Scientist: A loop tryptophan lies among leucines and glutamates at this site on a 2Fe-2S ferredoxin-type domain-containing protein from Burkholderiales. The binder is an antibody Fv, numbered sequentially along each chain.

The target is: MSATFTVRLQRPGADPAQFEAPGDLPVLLAAERAGLAMESSCRNGTCRSCICLMEAGSVAYRIAWPGLSADEKHEGWILPCVAYATGDLALALPL

The starting design, our first baseline, is: VH: EVQLVESGGGLVQPGGSLRLSCAASGFSFSLSKMNWVRQAPGKGLEWVGQIYYKLFSYTTHYAESVKGRFTISRDDSKNSLYLQMNSLKTEDTAVYYCARLRNQPDEKDYWGQGTTVTVSS VL: DIVMTQTPLSLSVTPGQPASISCKSSQSFEDIASNLFFNWVLQKPGQSPQRLIYEISNRDSGVPDRFSGSGSGTDFTLKISRVEAEDVGVYYCMQSWTLITFGQGTKLEIK

Computed backbone of the complex, before any changes:
Amino acid sequence: MSATFTVRLQRPGADPAQFEAPGDLPVLLAAERAGLAMESSCRNGTCRSCICLMEAGSVAYRIAWPGLSADEKHEGWILPCVAYATGDLALALPL
Amino acid sequence: EVQLVESGGGLVQPGGSLRLSCAASGFSFSLSKMNWVRQAPGKGLEWVGQIYYKLFSYTTHYAESVKGRFTISRDDSKNSLYLQMNSLKTEDTAVYYCARLRNQPDEKDYWGQGTTVTVSS
Amino acid sequence: DIVMTQTPLSLSVTPGQPASISCKSSQSFEDIASNLFFNWVLQKPGQSPQRLIYEISNRDSGVPDRFSGSGSGTDFTLKISRVEAEDVGVYYCMQSWTLITFGQGTKLEIK
Repeated sequence: MSATFTVRLQRPGADPAQFEAPGDLPVLLAAERAGLAMESSCRNGTCRSCICLMEAGSVAYRIAWPGLSADEKHEGWILPCVAYATGDLALALPL
Repeated sequence: EVQLVESGGGLVQPGGSLRLSCAASGFSFSLSKMNWVRQAPGKGLEWVGQIYYKLFSYTTHYAESVKGRFTISRDDSKNSLYLQMNSLKTEDTAVYYCARLRNQPDEKDYWGQGTTVTVSS
Repeated sequence: DIVMTQTPLSLSVTPGQPASISCKSSQSFEDIASNLFFNWVLQKPGQSPQRLIYEISNRDSGVPDRFSGSGSGTDFTLKISRVEAEDVGVYYCMQSWTLITFGQGTKLEIK
């Protein structure tokens, strides 16, 4: 049941990193399991400290109210603390 | 509903300068990475450069052929993208497009109609 | 700089016949995530470019199933199984892994 996807993560001032994200695990937790730091605070989708840009791929949310506007979702902004990969992803962290 | 409208093209001599503008509407411009792409007469598409959004400190990147001569900027309050072109060469003659390019299944690329720049003596 | 080299640069095809366009990159796209950044773009006469294929092989919404993309590593192919008059235009491969680079374009014409 749990597909696993490859996530490319572009970090400021560093080479891209890659990690595996199971489809049943939030992207943030998958990154932490791989030893990669991502910013977070609330981890419930409200504070937006984990916000990053999804340059390619798709995610789903299991909560009704992620702290993103419809326009932000359309432009590819995601909250990795509550986002689940539904395919391979390319993510970029803000500076 | 989405519109990208370029302006500021014209005839200019080699060594001259020109500033292009792109007015955006129908999408969240301030949340979008924006690009300039050009097409010389009878030639293919050539990417010129890009500019990120405020959260990425408006970082820019340029094609090697224009680096040091062209500067991309944006004004999110006016939904406007700019290309400052200095030290123009005859090779810069092209139609210039502003574009919002995405790799998402449900999102279309947006392109303007282009503005023509002619660099000639 | 990644260079994208297309062949042929021009095709003249009888309607109903197949067409095939090759694109070779100067660097390998062996990394699974880097495949996300390879696209095919079509510019019809008098129109702005439009994305046709994303992630090497996925058709955009509204693209007929006679279009298919394939490839890996450095070699990529766009195929049209049965060319129709509406398919005329210039086809570009495009990468956005390192900045953005287009191929030279392949002009498709009807005989």

Colleague: None of these antibodies has been made or assayed, so every structure and outcome is a prediction.

Scientist: What happens with arginine in place of heavy-chain Tyr52?

Colleague: The tyrosine, in CDR-H2, hydrogen-bonds to target Glu55. This candidate scores below the baseline and has no reliable placement. An opposite charge apparently cannot replace the ring's fit.

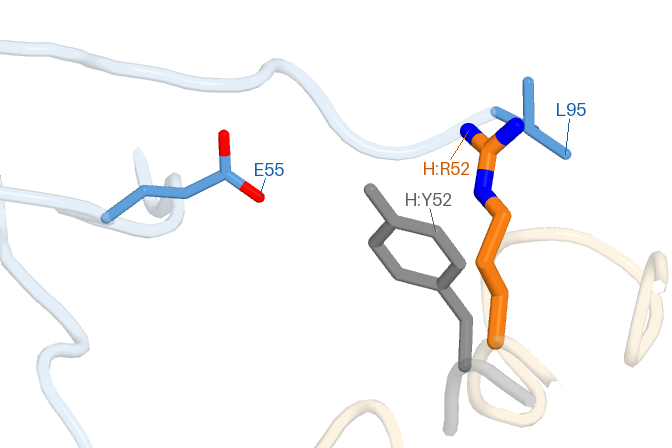
Arginine (orange) in place of heavy-chain Tyr52 (gray), overlaid on the baseline pose, with target Glu55 and Leu95 (blue). Here and below, any dashes link polar atoms that lie close in one sampled model; the text counts only contacts that most of the models share.

Scientist: And tyrosine in place of heavy-chain Arg102?

Colleague: This CDR-H3 arginine forms a salt bridge with target Glu75 and a hydrogen bond to the His74 backbone. Predicted binding is about level, so arginine stays. Tyrosine rests against both and hydrogen-bonds to Glu75, which may compensate.

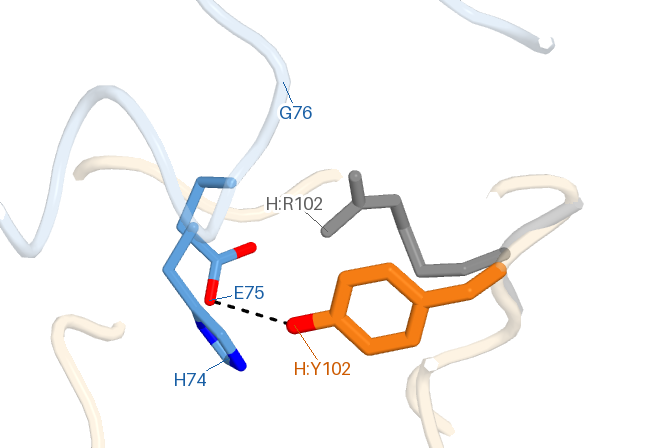
Tyrosine in place of heavy-chain Arg102, with target His74 and Glu75.

Scientist: What about glutamate in place of light-chain Phe37?

Colleague: That CDR-L1 ring lies against target Ala90. The candidate is predicted to bind worse. Its pose is uncertain, but an acid probably suits this nonpolar contact poorly.

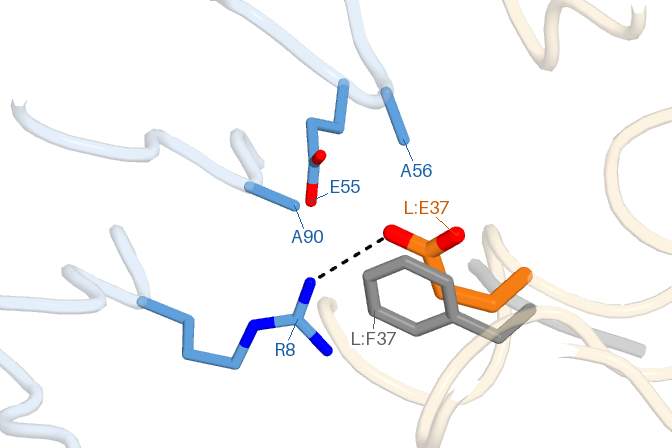
Glutamate in place of light-chain Phe37, with target Glu55, Ala56 and Ala90.

Scientist: Valine in place of heavy-chain Phe56?

Colleague: From CDR-H2, the phenylalanine covers target Leu53, Trp77, Ala92, Leu93 and Pro94. Valine scores below it, with no dependable pose. It is probably too small to span this hydrophobic patch.

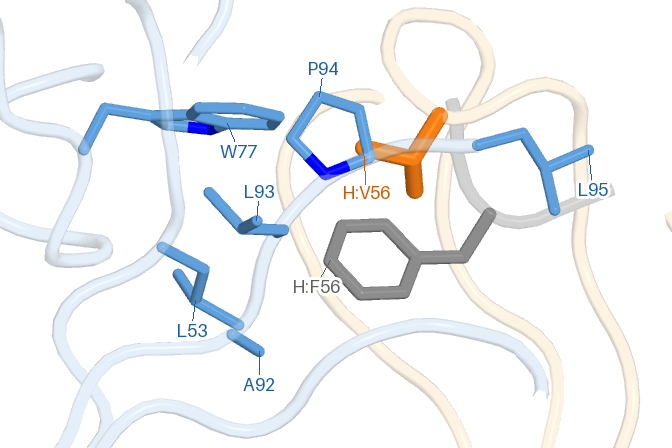
Valine in place of heavy-chain Phe56, with target Leu53, Trp77 and Pro94.

Scientist: How does aspartate in place of light-chain Leu36 fare?

Colleague: The CDR-L1 leucine nestles against target Ala56, Asp88 and Leu89. Predicted binding is worse, and the placement is unclear. Aspartate likely sacrifices nonpolar packing and repels Asp88.

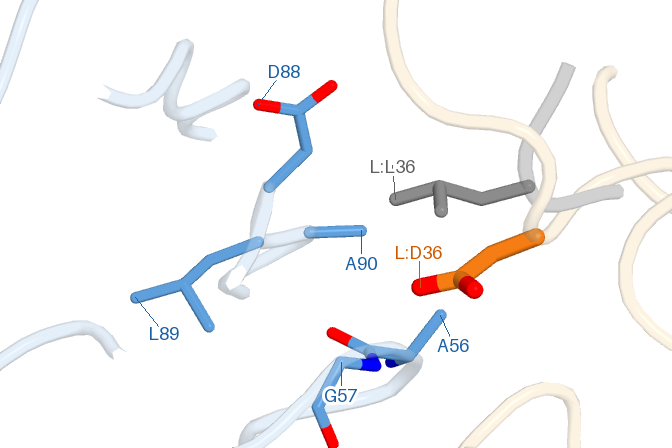
Aspartate in place of light-chain Leu36, overlaid on the baseline pose, with target Ala56, Asp88 and Leu89.

Scientist: And valine in place of light-chain Ala33?

Colleague: The alanine, also in CDR-L1, only grazes target Arg8. This candidate scores above the baseline and replaces it. Valine meets target Thr6 and Arg8, so its extra bulk plausibly fills a gap over that strand. Elsewhere, heavy-chain Leu55 gains a backbone hydrogen bond with target Leu95, while heavy-chain Lys33 loses its salt bridge to target Glu55.

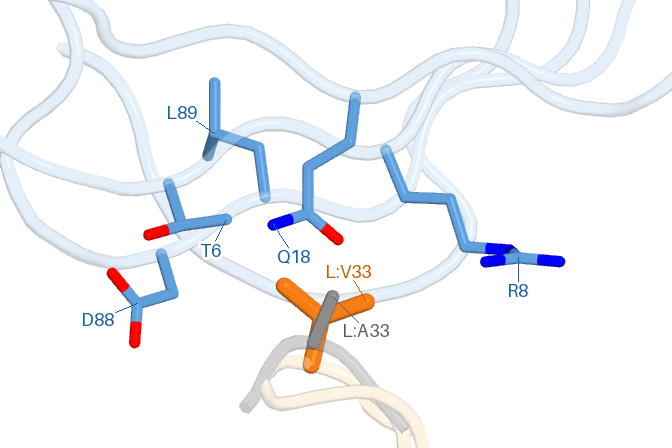
Valine in place of light-chain Ala33, with target Thr6 and Arg8.

Scientist: What about valine in place of heavy-chain Leu55?

Colleague: Besides making that backbone bond, this CDR-H2 leucine leans on target Trp77 and Pro94. The candidate is predicted to bind worse. No trustworthy pose emerges, but the shorter valine may not reach both rings.

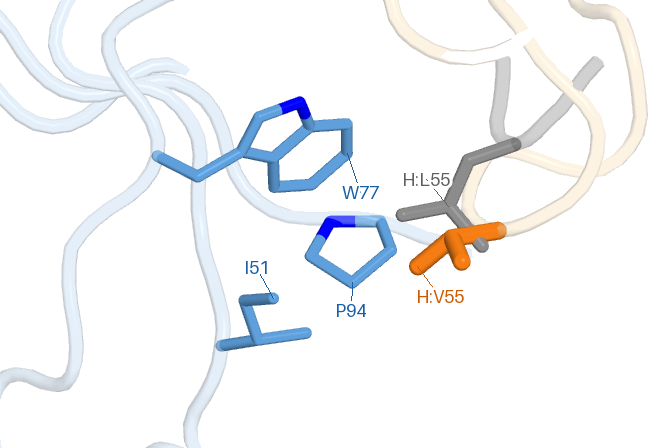
Valine in place of heavy-chain Leu55, with target Ile51, Trp77 and Pro94.

Scientist: Arginine in place of light-chain Asn35?

Colleague: This CDR-L1 asparagine has no consistent contact with the target. Arginine scores above it and joins the baseline. It only brushes target Asp88, so the contacts explain little, though attraction between the charges may help.

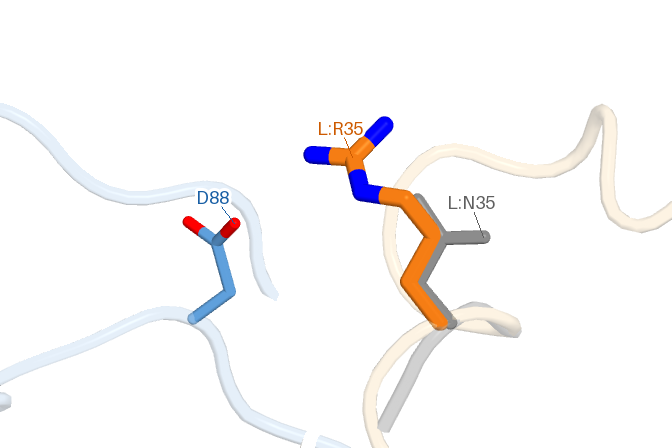
Arginine in place of light-chain Asn35, with target Asp88.

Scientist: What does asparagine in place of heavy-chain Tyr52 do?

Colleague: In the current baseline, the tyrosine just skims target Glu55. The change is predicted to worsen binding. Asparagine keeps no lasting contact, and together with the arginine result here, that suggests the ring's shape matters.

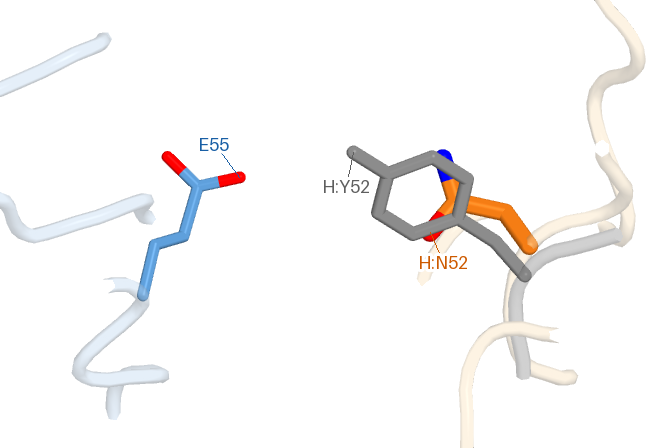
Asparagine in place of heavy-chain Tyr52, with target Glu55.

Scientist: And valine in place of light-chain Phe37?

Colleague: The ring now lies across target Glu55, Ala56 and Ala90. The candidate scores below the baseline. Valine scarcely reaches Ala56, so being nonpolar seems insufficient without size. Heavy-chain contacts shift too: Leu31 gains packing against target Trp77 as Phe56 loses it, and Asn103 gains a hydrogen bond to the target's Glu55 backbone.

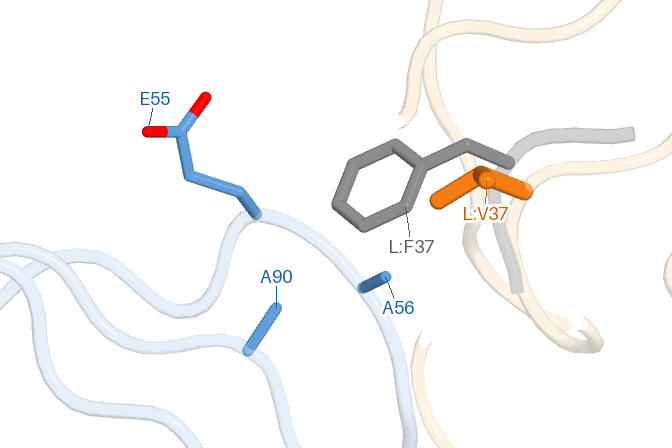
Valine in place of light-chain Phe37, with target Glu55, Ala56 and Ala90.

Scientist: Alanine in place of heavy-chain Ser32?

Colleague: This CDR-H1 serine hydrogen-bonds to target Glu75. The two designs score about alike, and serine stays. Alanine hardly meets Glu75, and heavy-chain Arg102 loses its salt bridge there, so neither bond appears essential.

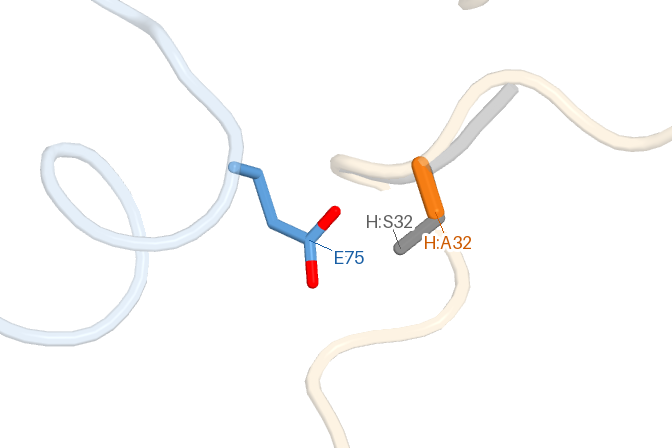
Alanine in place of heavy-chain Ser32, with target Glu75.

Scientist: How about glutamate in place of heavy-chain Ser57?

Colleague: That CDR-H2 serine makes glancing contact with target Leu95. Predicted binding is essentially unchanged, so the baseline stands. Glutamate settles against Leu95, and light-chain Val33 reaches target Ala90, but these added contacts bring no evident benefit.

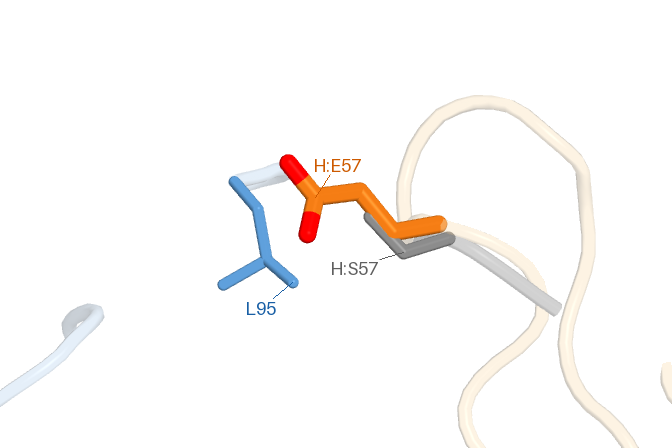
Glutamate in place of heavy-chain Ser57, with target Leu95.

Scientist: Arginine in place of light-chain Leu36?

Colleague: The leucine still sits against target Ala56, Asp88 and Leu89. This candidate scores far below the baseline and cannot be placed with confidence. As with aspartate, a charge probably disrupts a snug nonpolar fit, even with Asp88 available as a partner.

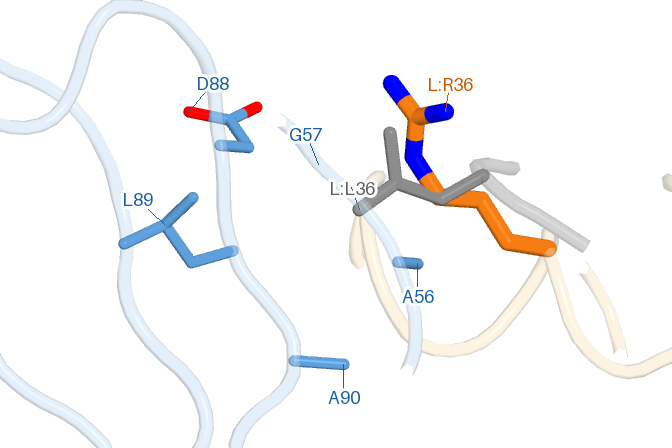
Arginine in place of light-chain Leu36, with target Ala56, Asp88 and Leu89.

Scientist: And arginine in place of heavy-chain Ser32?

Colleague: The serine's partner is again target Glu75. The candidate is predicted to bind far worse, and its pose is unresolved. Since alanine is tolerated, the likely problem is too little room.

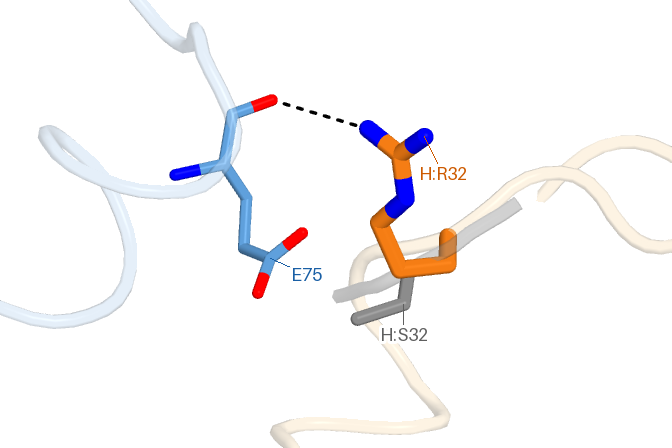
Arginine in place of heavy-chain Ser32, with target Glu75.

Scientist: What about phenylalanine in place of light-chain Leu36?

Colleague: Compared with leucine, on target Ala56, Asp88 and Leu89, phenylalanine is predicted to bind worse. It touches the same residues, but heavy-chain Asn103 and light-chain Phe37 both lose their packing against Ala56. The larger ring may crowd its neighbours away.

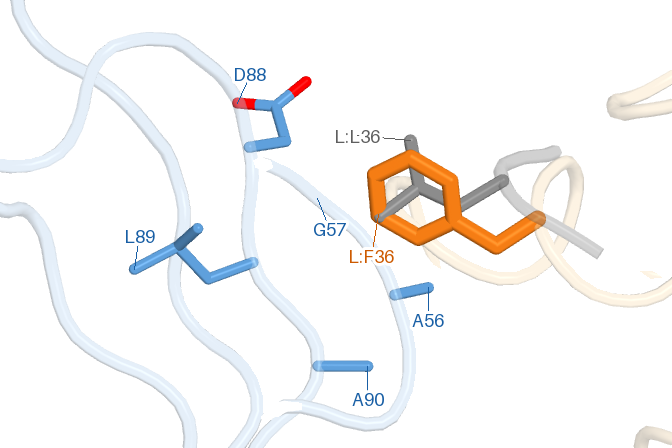
Phenylalanine in place of light-chain Leu36, with target Ala56, Asp88 and Leu89.

Scientist: Leucine in place of heavy-chain Phe56?

Colleague: The ring still spans target Leu53, Trp77 and Ala92 through Pro94. Leucine scores far below it and yields no convincing pose. Taken with valine, this suggests that the patch needs a broad aromatic face.

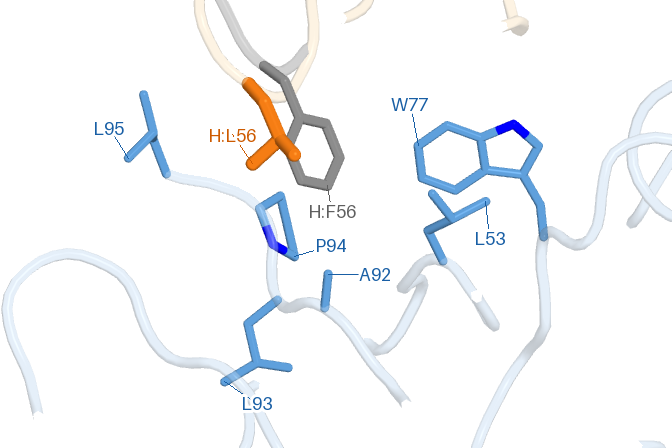
Leucine in place of heavy-chain Phe56, with target Leu53, Trp77 and Pro94.

Scientist: And glutamine in place of heavy-chain Tyr53?

Colleague: This CDR-H2 tyrosine presses against target Leu53 and Trp77. The candidate is predicted to bind far better and becomes the baseline. Glutamine keeps only the Trp77 contact. Heavy-chain Tyr52 now packs against target Glu55 and light-chain Val33 against target Ala90, while heavy-chain Gln104 loses its hydrogen bond to the Glu55 backbone. A slimmer side chain may let the loops seat better, though the contacts hardly explain so large a gain.

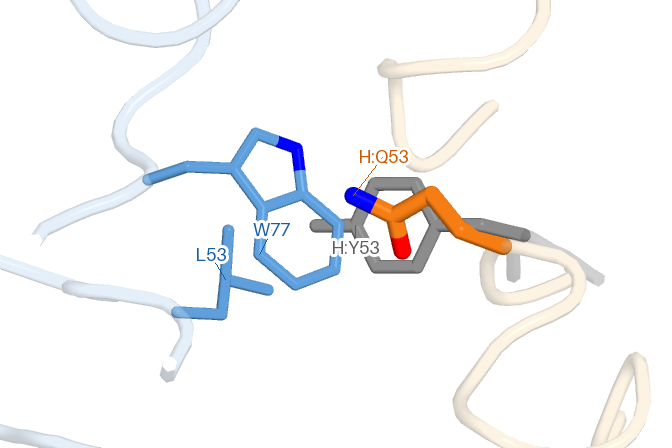
Glutamine in place of heavy-chain Tyr53, with target Leu53 and Trp77.

Scientist: Which design ranks highest overall?

Colleague: The one with valine in place of light-chain Ala33, arginine in place of light-chain Asn35 and glutamine in place of heavy-chain Tyr53. It scores far above the start, and its interface is confidently modelled.

Its sequence is: VH: EVQLVESGGGLVQPGGSLRLSCAASGFSFSLSKMNWVRQAPGKGLEWVGQIYQKLFSYTTHYAESVKGRFTISRDDSKNSLYLQMNSLKTEDTAVYYCARLRNQPDEKDYWGQGTTVTVSS VL: DIVMTQTPLSLSVTPGQPASISCKSSQSFEDIVSRLFFNWVLQKPGQSPQRLIYEISNRDSGVPDRFSGSGSGTDFTLKISRVEAEDVGVYYCMQSWTLITFGQGTKLEIK

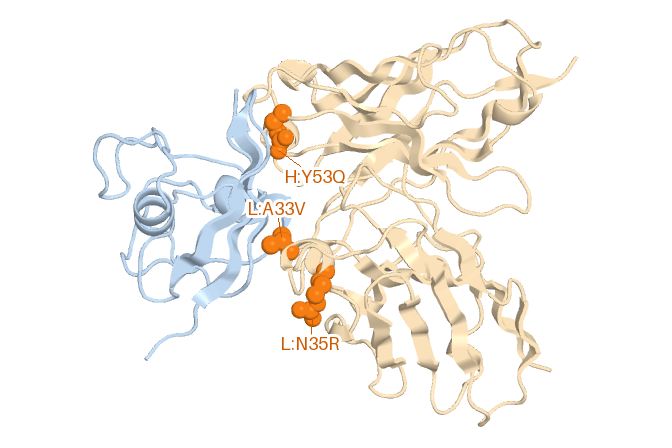
The whole final complex, with the target pale blue, the binder pale orange and side chains that differ from the start as orange spheres.

Scientist: So what does this target want from a binder?

Colleague: The predictions favor closely fitted packing in two areas. Around target Trp77 and Pro94, they favor aromatic Phe56, long nonpolar Leu55 and glutamine over tyrosine at position 53, all on the heavy chain. Around target Ala56 and Ala90, they favor medium-sized Leu36 and aromatic Phe37 on the light chain, with its Val33 reaching target Thr6 and Arg8 and its Arg35 near target Asp88. Heavy-chain Tyr52 is the preferred partner for target Glu55.

The polar contacts at target His74 and Glu75 look more forgiving: heavy-chain position 102 accepts arginine or tyrosine, and position 32 a small serine or alanine. The predictions argue against shrinking the main nonpolar side chains, enlarging light-chain Leu36, or putting a charge into a closely packed position, even when an opposite charge lies nearby.